The target is Pathogenicity locus, from Pseudomonadota.

Target sequence (residues cited without a prefix): MAFSDLERDALLSVKGVGPTVIKRFEEIGIDSFSDLAVHRADEIAEMVAAMLQTTCWKNSPQAKSAIAAAIARAQQGL

Starting antibody Fv (heavy chain H: and light chain L:, each numbered sequentially): VH: QVQLVQSGAEVKKPGSSVKVSCKASGGTLDIARIHWVRQAPGQGLEWIGRIKMSDGSTNYNQKFKGRATITADKSTSTAYMELSSLRSEDTAVYYCARGTPLNLLVLTYWGQGTLVTVSS VL: QIQLTQSPSSLSASVGDRVTITCSASSSTKSFYWYQQKPGKAPKAWIYYGTNLLSGVPSRFSGSGSGTDYTLTISSLQPEDFATYYCQQWSSYTATFGGGTKVEIK

Here is the predicted structure of the unmutated complex.
């Protein structure tokens, strides 16, 4: 499954979280608020870096900030 | 440490159903996805489907849609795979498997396998 | 659903040989994995996201490729590398495995 339409809309309202960030979550298997809410931002950054075969997300303050904001939004629920 | 323990071997007649269990222990169950993979004798691996333990949502290989039903009992940390309308081609070892928190999609942990034999 | 074509289906090689196994996907994917399976045992995760070795995998193994074409290489084949190797991919919510490559040691 992908994020639901409501979850996706909520994530898109978060600063720094666009369709690409949401796509990266889904590509590593995170496809719901319950999945996202239980991870740390550094874990997700590591998972994306491993998938993309690069350290860009691991070393990017902007990516880490977007991931943390997305997790916080997921923890709030719909 | 993560362990996946499956129910014992079964012998079934064509047209019947089988339900294999997979008890998970020793890991974070909130993000666990239990996958079912089978392997007929001398054949390759075939993914059947998966369930999220957190919410019971499922995805299936199209080949098994309508015959396979994957369920979970969160209170016992147990997933089940039921295959109906069994045929001799369904004779296989059935595995459950799961990933890790850092790699949800790679199947790192495997159960011991359950041999299901379908014979007339 | 992405189909995986794995080749060769089997091979026989000598200790010390360089062995190459290929897996071609019908469409591009980033979620690509390799598994090793020995007779009578469950598969073991071997390589994730095409290139990353799982813990405990010997360094003579490597993975390469991206998009549709992926390769597993054993730089110097050892007797313990006798096994069947499977590629596997995810397309959103479903997985498929390649047909397997059986590696036999001469």
């Amino acid at each position: 499954m992908a994020f639901s339409d409501l979850e996706r809309d909520a994530l898109l309202s978060v600063k720094g979280v666009g369709p690409t960030v949401i796509k990266r979550f889904e590509e590593i298997g995170i496809d719901s608020f319950s999945d996202l809410a239980v991870h740390r931002a550094d874990e997700i950054a590591e998972m994306v870096a491993a998938m993309l075969q690069t350290t860009c997300w691991k070393n990017s303050p902007q990516a880490k900030s977007a991931i943390a904001a997305a997790i916080a939004r997921a923890q709030q629920g719909l | 440490q993560v362990q996946l323990v499956q129910s014992g071997a079964e012998v079934k007649k064509p047209g019947s159903s089988v339900k294999v269990s997979c008890k998970a222990s020793g890991g974070t169950l909130d993000i666990a996805r239990i996958h079912w993979v089978r392997q007929a004798p001398g054949q390759g691996l075939e993914w059947i489907g998966r369930i999220k333990m957190s919410d019971g949502s499922t995805n299936y290989n199209q080949k098994f849609k309508g015959r396979a039903t994957i369920t979970a009992d969160k209170s016992t940390s147990t997933a089940y795979m039921e295959l109906s309308s069994l045929r001799s081609e369904d004779t296989a070892v059935y595995y459950c498997a799961r990933g890790t928190p850092l790699n949800l999609l790679v199947l790192t942990y495997w159960g011991q396998g359950t041999l299901v034999t379908v014979s007339s | 659903q992405i189909q995986l074509t794995q080749s060769p289906s089997s091979l026989s090689a000598s200790v010390g040989d360089r062995v190459t196994i290929t897996c071609s996907a019908s469409s591009s994917t980033k979620s690509f994995y390799w598994y090793q399976q020995k007779p009578g045992k469950a598969p073991k995760a071997w390589i994730y996201y095409g290139t990353n070795l799982l813990s405990g995998v010997p360094s003579r193994f490597s993975g390469s490729g991206s998009g549709t074409d992926y390769t597993l290489t054993i730089s110097s084949l050892q007797p313990e590398d006798f096994a069947t190797y499977y590629c596997q991919q995810w397309s959103s919510y479903t997985a498929t495995f390649g047909g397997g490559t059986k590696v036999e040691i001469k």

Every structure and binding outcome described here is computed, not measured.

## Candidate 1

Tyrosine goes in place of L:Lys30, threonine in place of L:Trp90 and glycine in place of L:Tyr93. The lysine lies against Met51 and Leu52 near the like-charged Arg24, L:Trp90 has no stable contact, and L:Tyr93 touches Ala2.

The result is a predicted gain and becomes the template for further swaps. L:Tyr30 keeps both hydrophobic contacts and adds Glu27, while L:Gly93 grazes Met1. Relief of charge repulsion may help, but no swap is isolated.

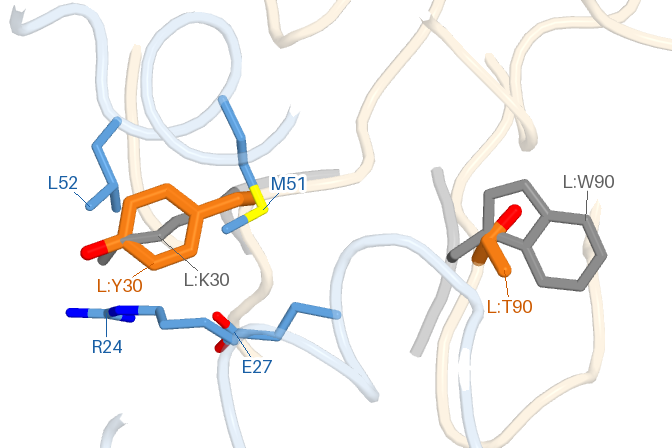
Tyrosine in place of L:Lys30 and threonine in place of L:Trp90 (old side chains gray, new orange), with target Arg24, Glu27, Met51 and Leu52 in blue. Dashes in these pictures mark polar contacts in a single prediction; some don't hold up in repeat predictions, and the text doesn't count them.

## Candidate 2

Valine in place of H:Ile31, which contacts Val38 and His39, accompanies lysine in place of L:Tyr30, which contacts Glu27, Met51 and Leu52.

Predicted binding is essentially unchanged, and the template stays. Valine keeps both contacts, while lysine retains only Met51. Tyrosine alone therefore may not explain the earlier gain.

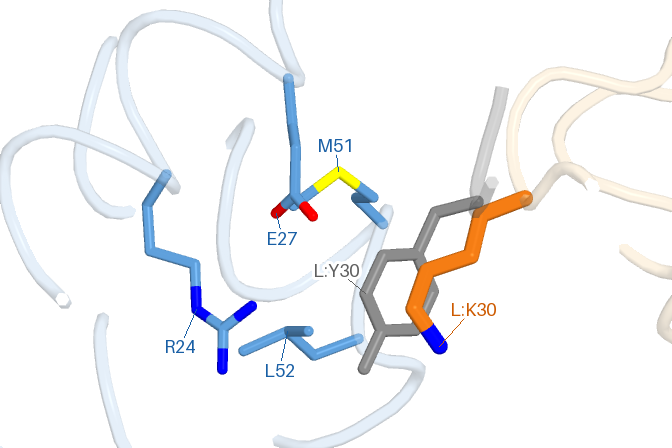
Lysine in place of L:Tyr30, with Arg24, Glu27, Met51 and Leu52.

## Candidate 3

The swaps are leucine in place of H:Asp55, which hydrogen-bonds to Ser32 and touches Ser34, and arginine in place of H:Leu105, which rests on Ile28 and Gly29.

This candidate is far less likely to bind, by the model. Leucine meets Ser34 and Asp35 without the hydrogen bond. Arginine bonds to the Glu26 and Glu27 backbone but leaves Ile28. Either lost contact could be responsible.

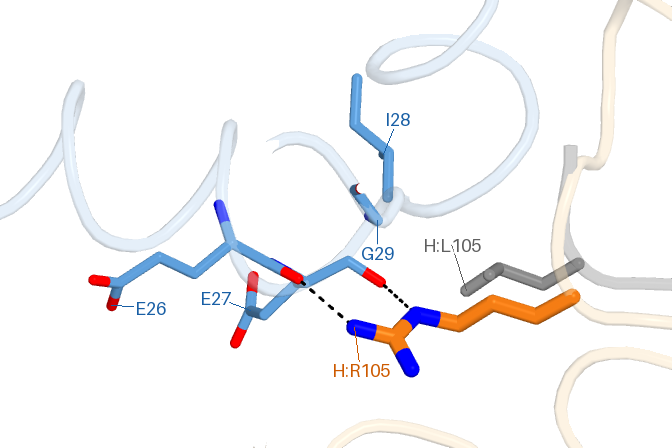
Arginine in place of H:Leu105, with Glu26, Glu27, Ile28 and Gly29.

## Candidate 4

Lysine goes in place of L:Ser31 and serine in place of L:Thr51. The old residues hydrogen-bond to the Glu27 backbone and to Gln53, respectively.

The pair is predicted to be harmful. Serine keeps its bond and lysine forms a salt bridge with Glu27, but L:Tyr30 loses its packing. The long lysine, which also reaches Met51, probably displaces its neighbor.

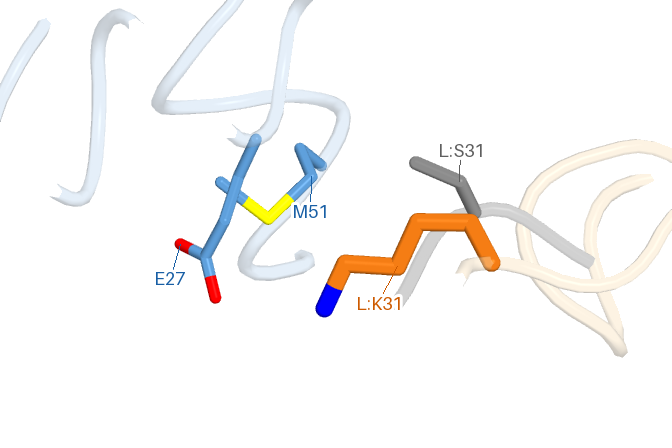
Lysine in place of L:Ser31, with Glu27 and Met51.

## Candidate 5

Arginine in place of L:Tyr30, on Glu27, Met51 and Leu52, comes with glycine in place of L:Ser92, whose backbone bonds to that of Met1.

The swaps are predicted to be harmless, but are not kept. Arginine preserves the hydrophobic contacts and pairs with Glu27. Repulsion from Arg24 and the lost Met1 bond may offset that salt bridge.

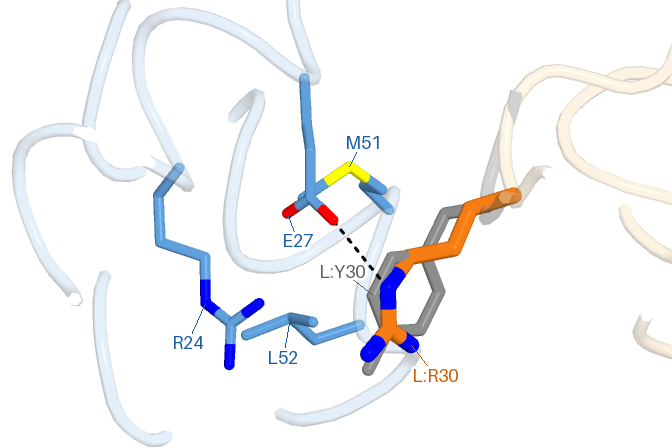
Arginine in place of L:Tyr30, with Arg24, Glu27, Met51 and Leu52.

## Candidate 6

This candidate has threonine in place of H:Ser54, which hydrogen-bonds to Asp35, and phenylalanine in place of H:Asn103, which only brushes Met47.

It is a far poorer predicted binder. Threonine retains the bond, phenylalanine finds no stable partner, and H:Ile31 leaves His39. These small contact changes do not explain so large a drop.

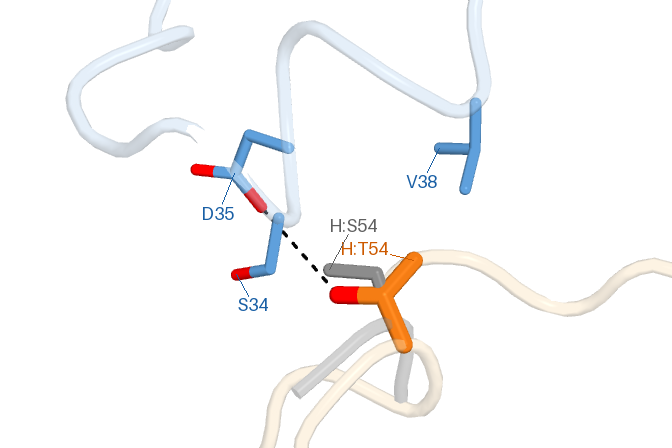
Threonine in place of H:Ser54, with Ser34, Asp35 and Val38.

## Candidate 7

Asparagine goes in place of H:Arg33 and isoleucine in place of H:Lys52. Both old residues bond to the Gly29 backbone and form salt bridges with Asp35, and the lysine also pairs with Asp31.

The predicted loss is large, and the model cannot place the antibody with confidence. Removing both positive charges probably leaves this acidic patch without an anchor.

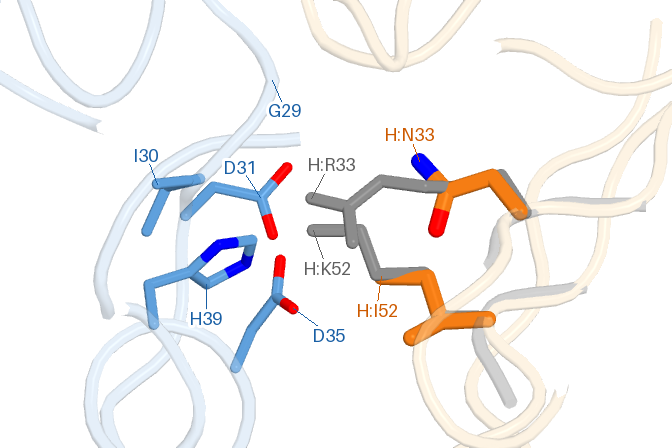
Asparagine in place of H:Arg33 and isoleucine in place of H:Lys52, overlaid on the template's pose, with Gly29, Asp31 and Asp35.

## Candidate 8

Leucine goes in place of both H:Asn103, beside Met47, and L:Tyr30, on Glu27, Met51 and Leu52. Glutamine goes in place of L:Thr51, which bonds to Gln53.

By the model, binding is less likely. Glutamine keeps the bond, but H:Leu103 has no lasting contact and L:Leu30 misses Leu52. Several CDR-H2 contacts with Ser34 and Asp35 also disappear, perhaps through a shift in pose.

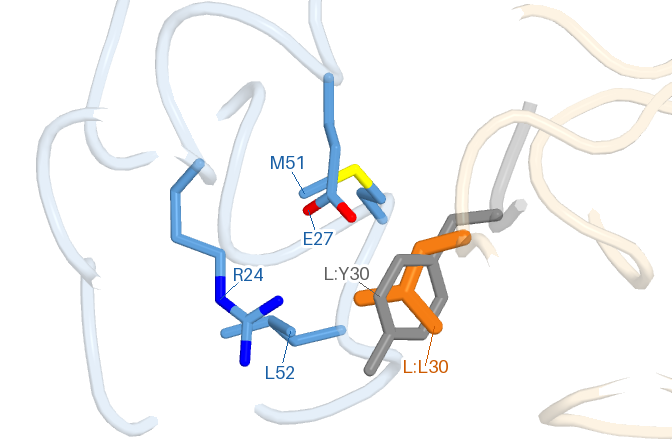
Leucine in place of L:Tyr30, with Arg24, Glu27, Met51 and Leu52.

## Candidate 9

Phenylalanine in place of L:Tyr30, on Glu27, Met51 and Leu52, joins glutamate in place of L:Tyr49, which covers Ala50 and Met51 and bonds through its backbone to Gln53.

A large predicted loss follows, with no reliable pose. Putting a charge against a hydrophobic patch is the likelier cause, since phenylalanine removes only a hydroxyl.

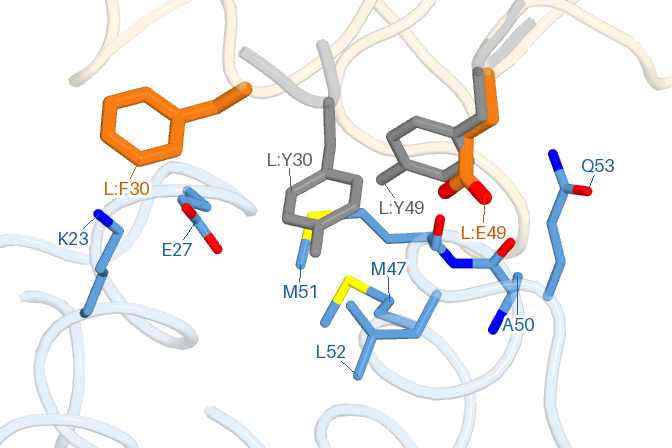
Phenylalanine in place of L:Tyr30 and glutamate in place of L:Tyr49, overlaid on the template's pose, with Glu27, Ala50, Met51, Leu52 and Gln53.

## Candidate 10

The swaps are valine in place of H:Ser54, which hydrogen-bonds to Asp35, and asparagine in place of L:Ser31, which bonds to the Glu27 backbone.

This is a better predicted binder and becomes the template. Valine nestles against Ser34, Asp35 and Val38, asparagine keeps the backbone bond, and H:Asp55 gains a bond to Ser34. The added packing plausibly outweighs the lost hydrogen bond, though either swap may contribute.

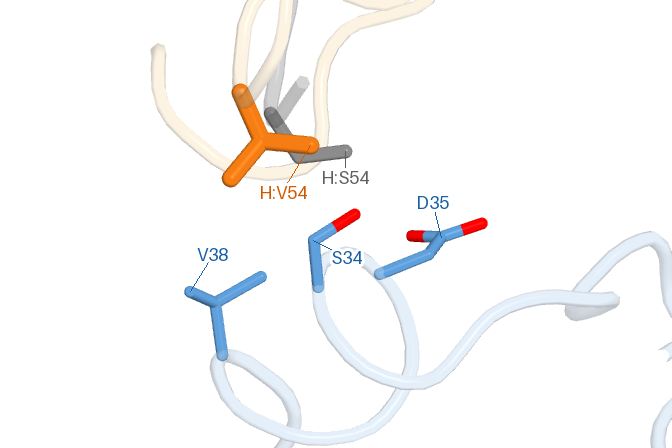
Valine in place of H:Ser54, with Ser34, Asp35 and Val38.

## Candidate 11

Leucine goes in place of H:Asp55, now bonded to Ser34, and histidine in place of H:Asn103, in marginal contact with Met47.

Together they are predicted to be very harmful. Leucine touches Ser34 without bonding, histidine has no stable contact, and H:Val54 leaves Ser34 and Val38. The aspartate may hold CDR-H2 in position, consistent with candidate 3, although neither candidate isolates it.

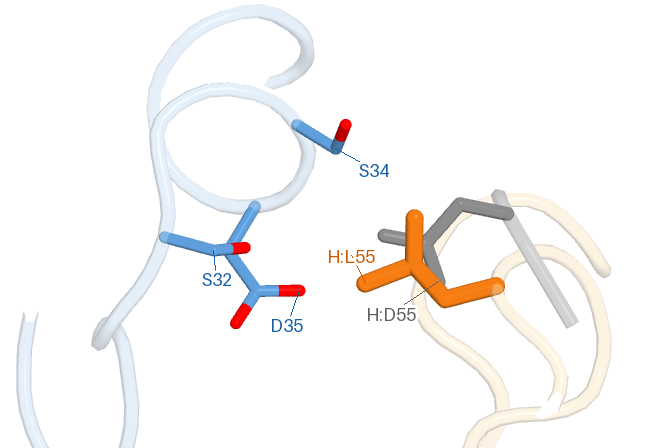
Leucine in place of H:Asp55, with Ser32, Ser34 and Asp35.

## Candidate 12

Isoleucine in place of H:Val54, on Ser34, Asp35 and Val38, accompanies phenylalanine in place of H:Leu104, on Ile30, His39 and Met47.

The outcome is a predicted loss. Isoleucine keeps only Val38. Phenylalanine retains the leucine's partners, but H:Asp30 and H:Ile31 leave Val38 and H:Leu102 leaves Glu43. The extra bulk may push the loops away.

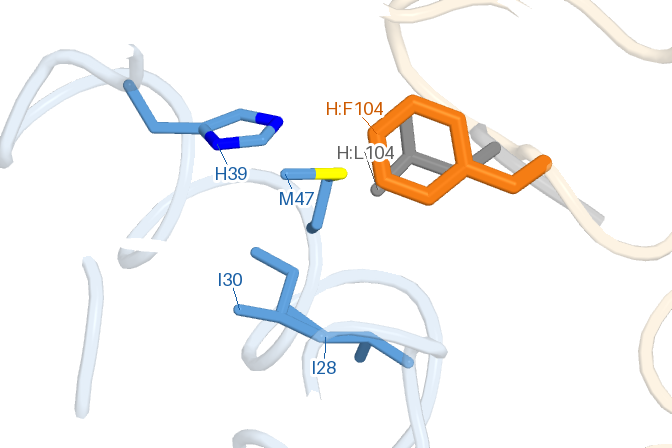
Phenylalanine in place of H:Leu104, with Ile28, Ile30, His39 and Met47.

## Candidate 13

Tyrosine goes in place of H:Asn103, beside Met47; isoleucine in place of H:Leu104, on Ile30, His39 and Met47; and leucine in place of L:Tyr49, on Ala50 and Met51.

The model makes this candidate much less likely to bind. L:Leu49 keeps its contacts, but H:Tyr103 and H:Ile104 only skim the target, and L:Thr51 loses its Gln53 bond. Isoleucine's branching may fit poorly, among other possible causes.

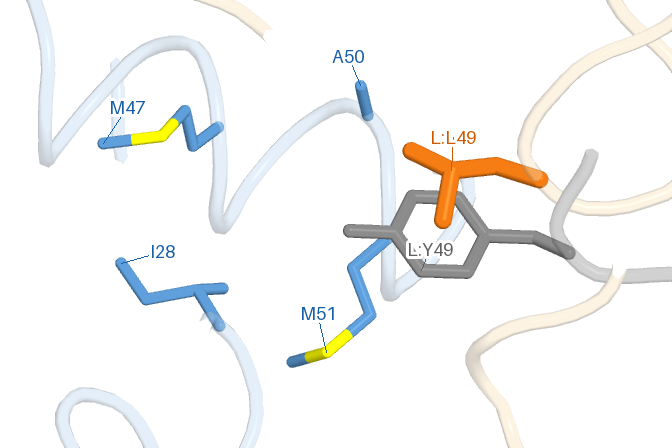
Leucine in place of L:Tyr49, with Ile28, Met47, Ala50 and Met51.

## Candidate 14

The swaps are asparagine in place of H:Val54, on Ser34, Asp35 and Val38; tyrosine in place of H:Pro101, which grazes Glu43 and Met47; and alanine in place of L:Leu54, which has no stable contact.

A poorer predicted binder results. Tyrosine reaches Glu43, but asparagine hardly engages the target and H:Leu104 leaves Ile30. Lost hydrophobic packing is a likely reason.

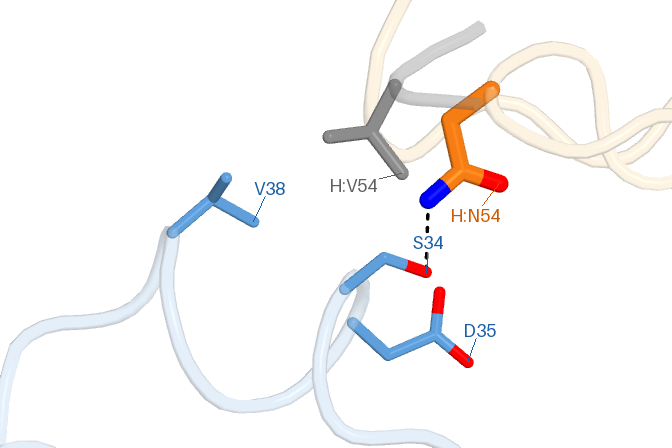
Asparagine in place of H:Val54, with Ser34, Asp35 and Val38.

## Candidate 15

Aspartate goes in place of H:Pro101, in light contact with Glu43 and Met47, and serine in place of L:Thr29, which has no regular partner.

The pair is predicted to be helpful and enters the template. Serine makes no stable contact, and aspartate sits near the like-charged Glu43, so the contacts do not explain the gain.

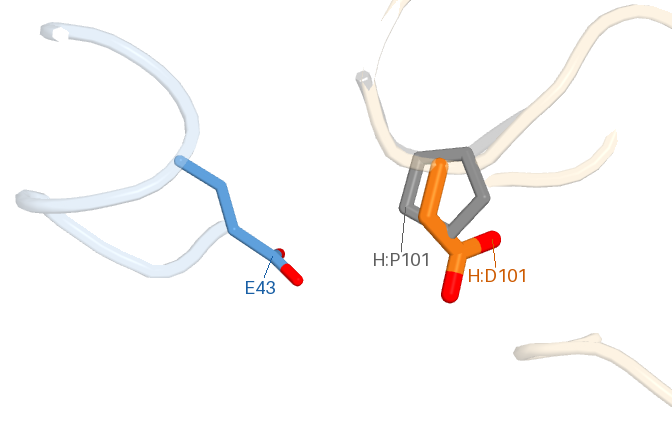
Aspartate in place of H:Pro101, with Glu43.

## Candidate 16

Asparagine goes in place of H:Lys52, paired with Asp31 and Asp35; histidine in place of H:Val54, on Ser34 and Val38; and leucine in place of L:Gly93, which brushes Met1.

The combination gives a predicted loss. Histidine keeps the packing and bonds to the Ser34 backbone, and leucine rests on Met1, although L:Ser92 loses its bond there. Asparagine forfeits both salt bridges, probably the main cost.

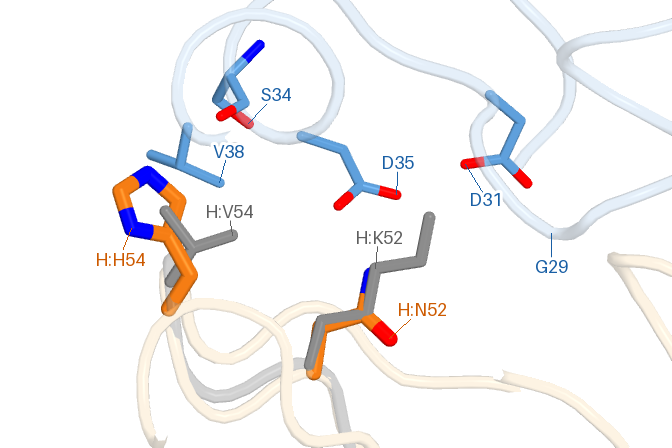
Asparagine in place of H:Lys52 and histidine in place of H:Val54, with Asp31, Ser34, Asp35 and Val38.

## Final design

Candidate 15 is the best overall, a far better predicted binder than the start, with a confidently modelled interface. It carries H:Val54, H:Asp101, L:Ser29, L:Tyr30, L:Asn31, L:Thr90 and L:Gly93.

Final sequence: VH: QVQLVQSGAEVKKPGSSVKVSCKASGGTLDIARIHWVRQAPGQGLEWIGRIKMVDGSTNYNQKFKGRATITADKSTSTAYMELSSLRSEDTAVYYCARGTDLNLLVLTYWGQGTLVTVSS VL: QIQLTQSPSSLSASVGDRVTITCSASSSSYNFYWYQQKPGKAPKAWIYYGTNLLSGVPSRFSGSGSGTDYTLTISSLQPEDFATYYCQQTSSGTATFGGGTKVEIK

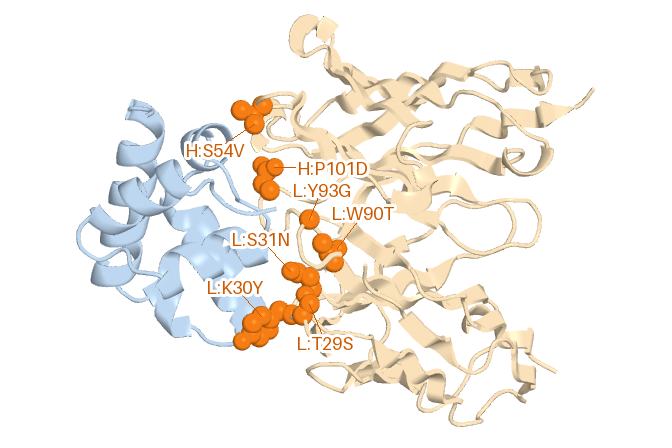
The final complex, with the target pale blue, the binder pale orange and side chains that differ from the start as orange spheres.

## What the predictions favor

Because swaps come in groups, preferences at single positions are inferences. The predictions favor positive side chains at H:33 and H:52 facing Asp31 and Asp35, a compact hydrophobic residue at H:54 against Val38, and a hydrogen-bonding aspartate at H:55 beside Ser34. Leucines at H:104 and H:105 suit the nonpolar surface around Ile28, Ile30 and Met47.

In the light chain, they favor tyrosine at L:49 over Ala50 and Met51, and a short polar residue at L:31 for the Glu27 backbone. L:30 appears more tolerant, accepting tyrosine, arginine or lysine against Met51.

The predictions argue against removing the salt bridges, putting a charge at L:49 or H:105, placing lysine at L:31 or reshaping H:Leu104. H:Asn103 is also best retained, since every candidate that replaces it is a predicted loss despite its slight contact.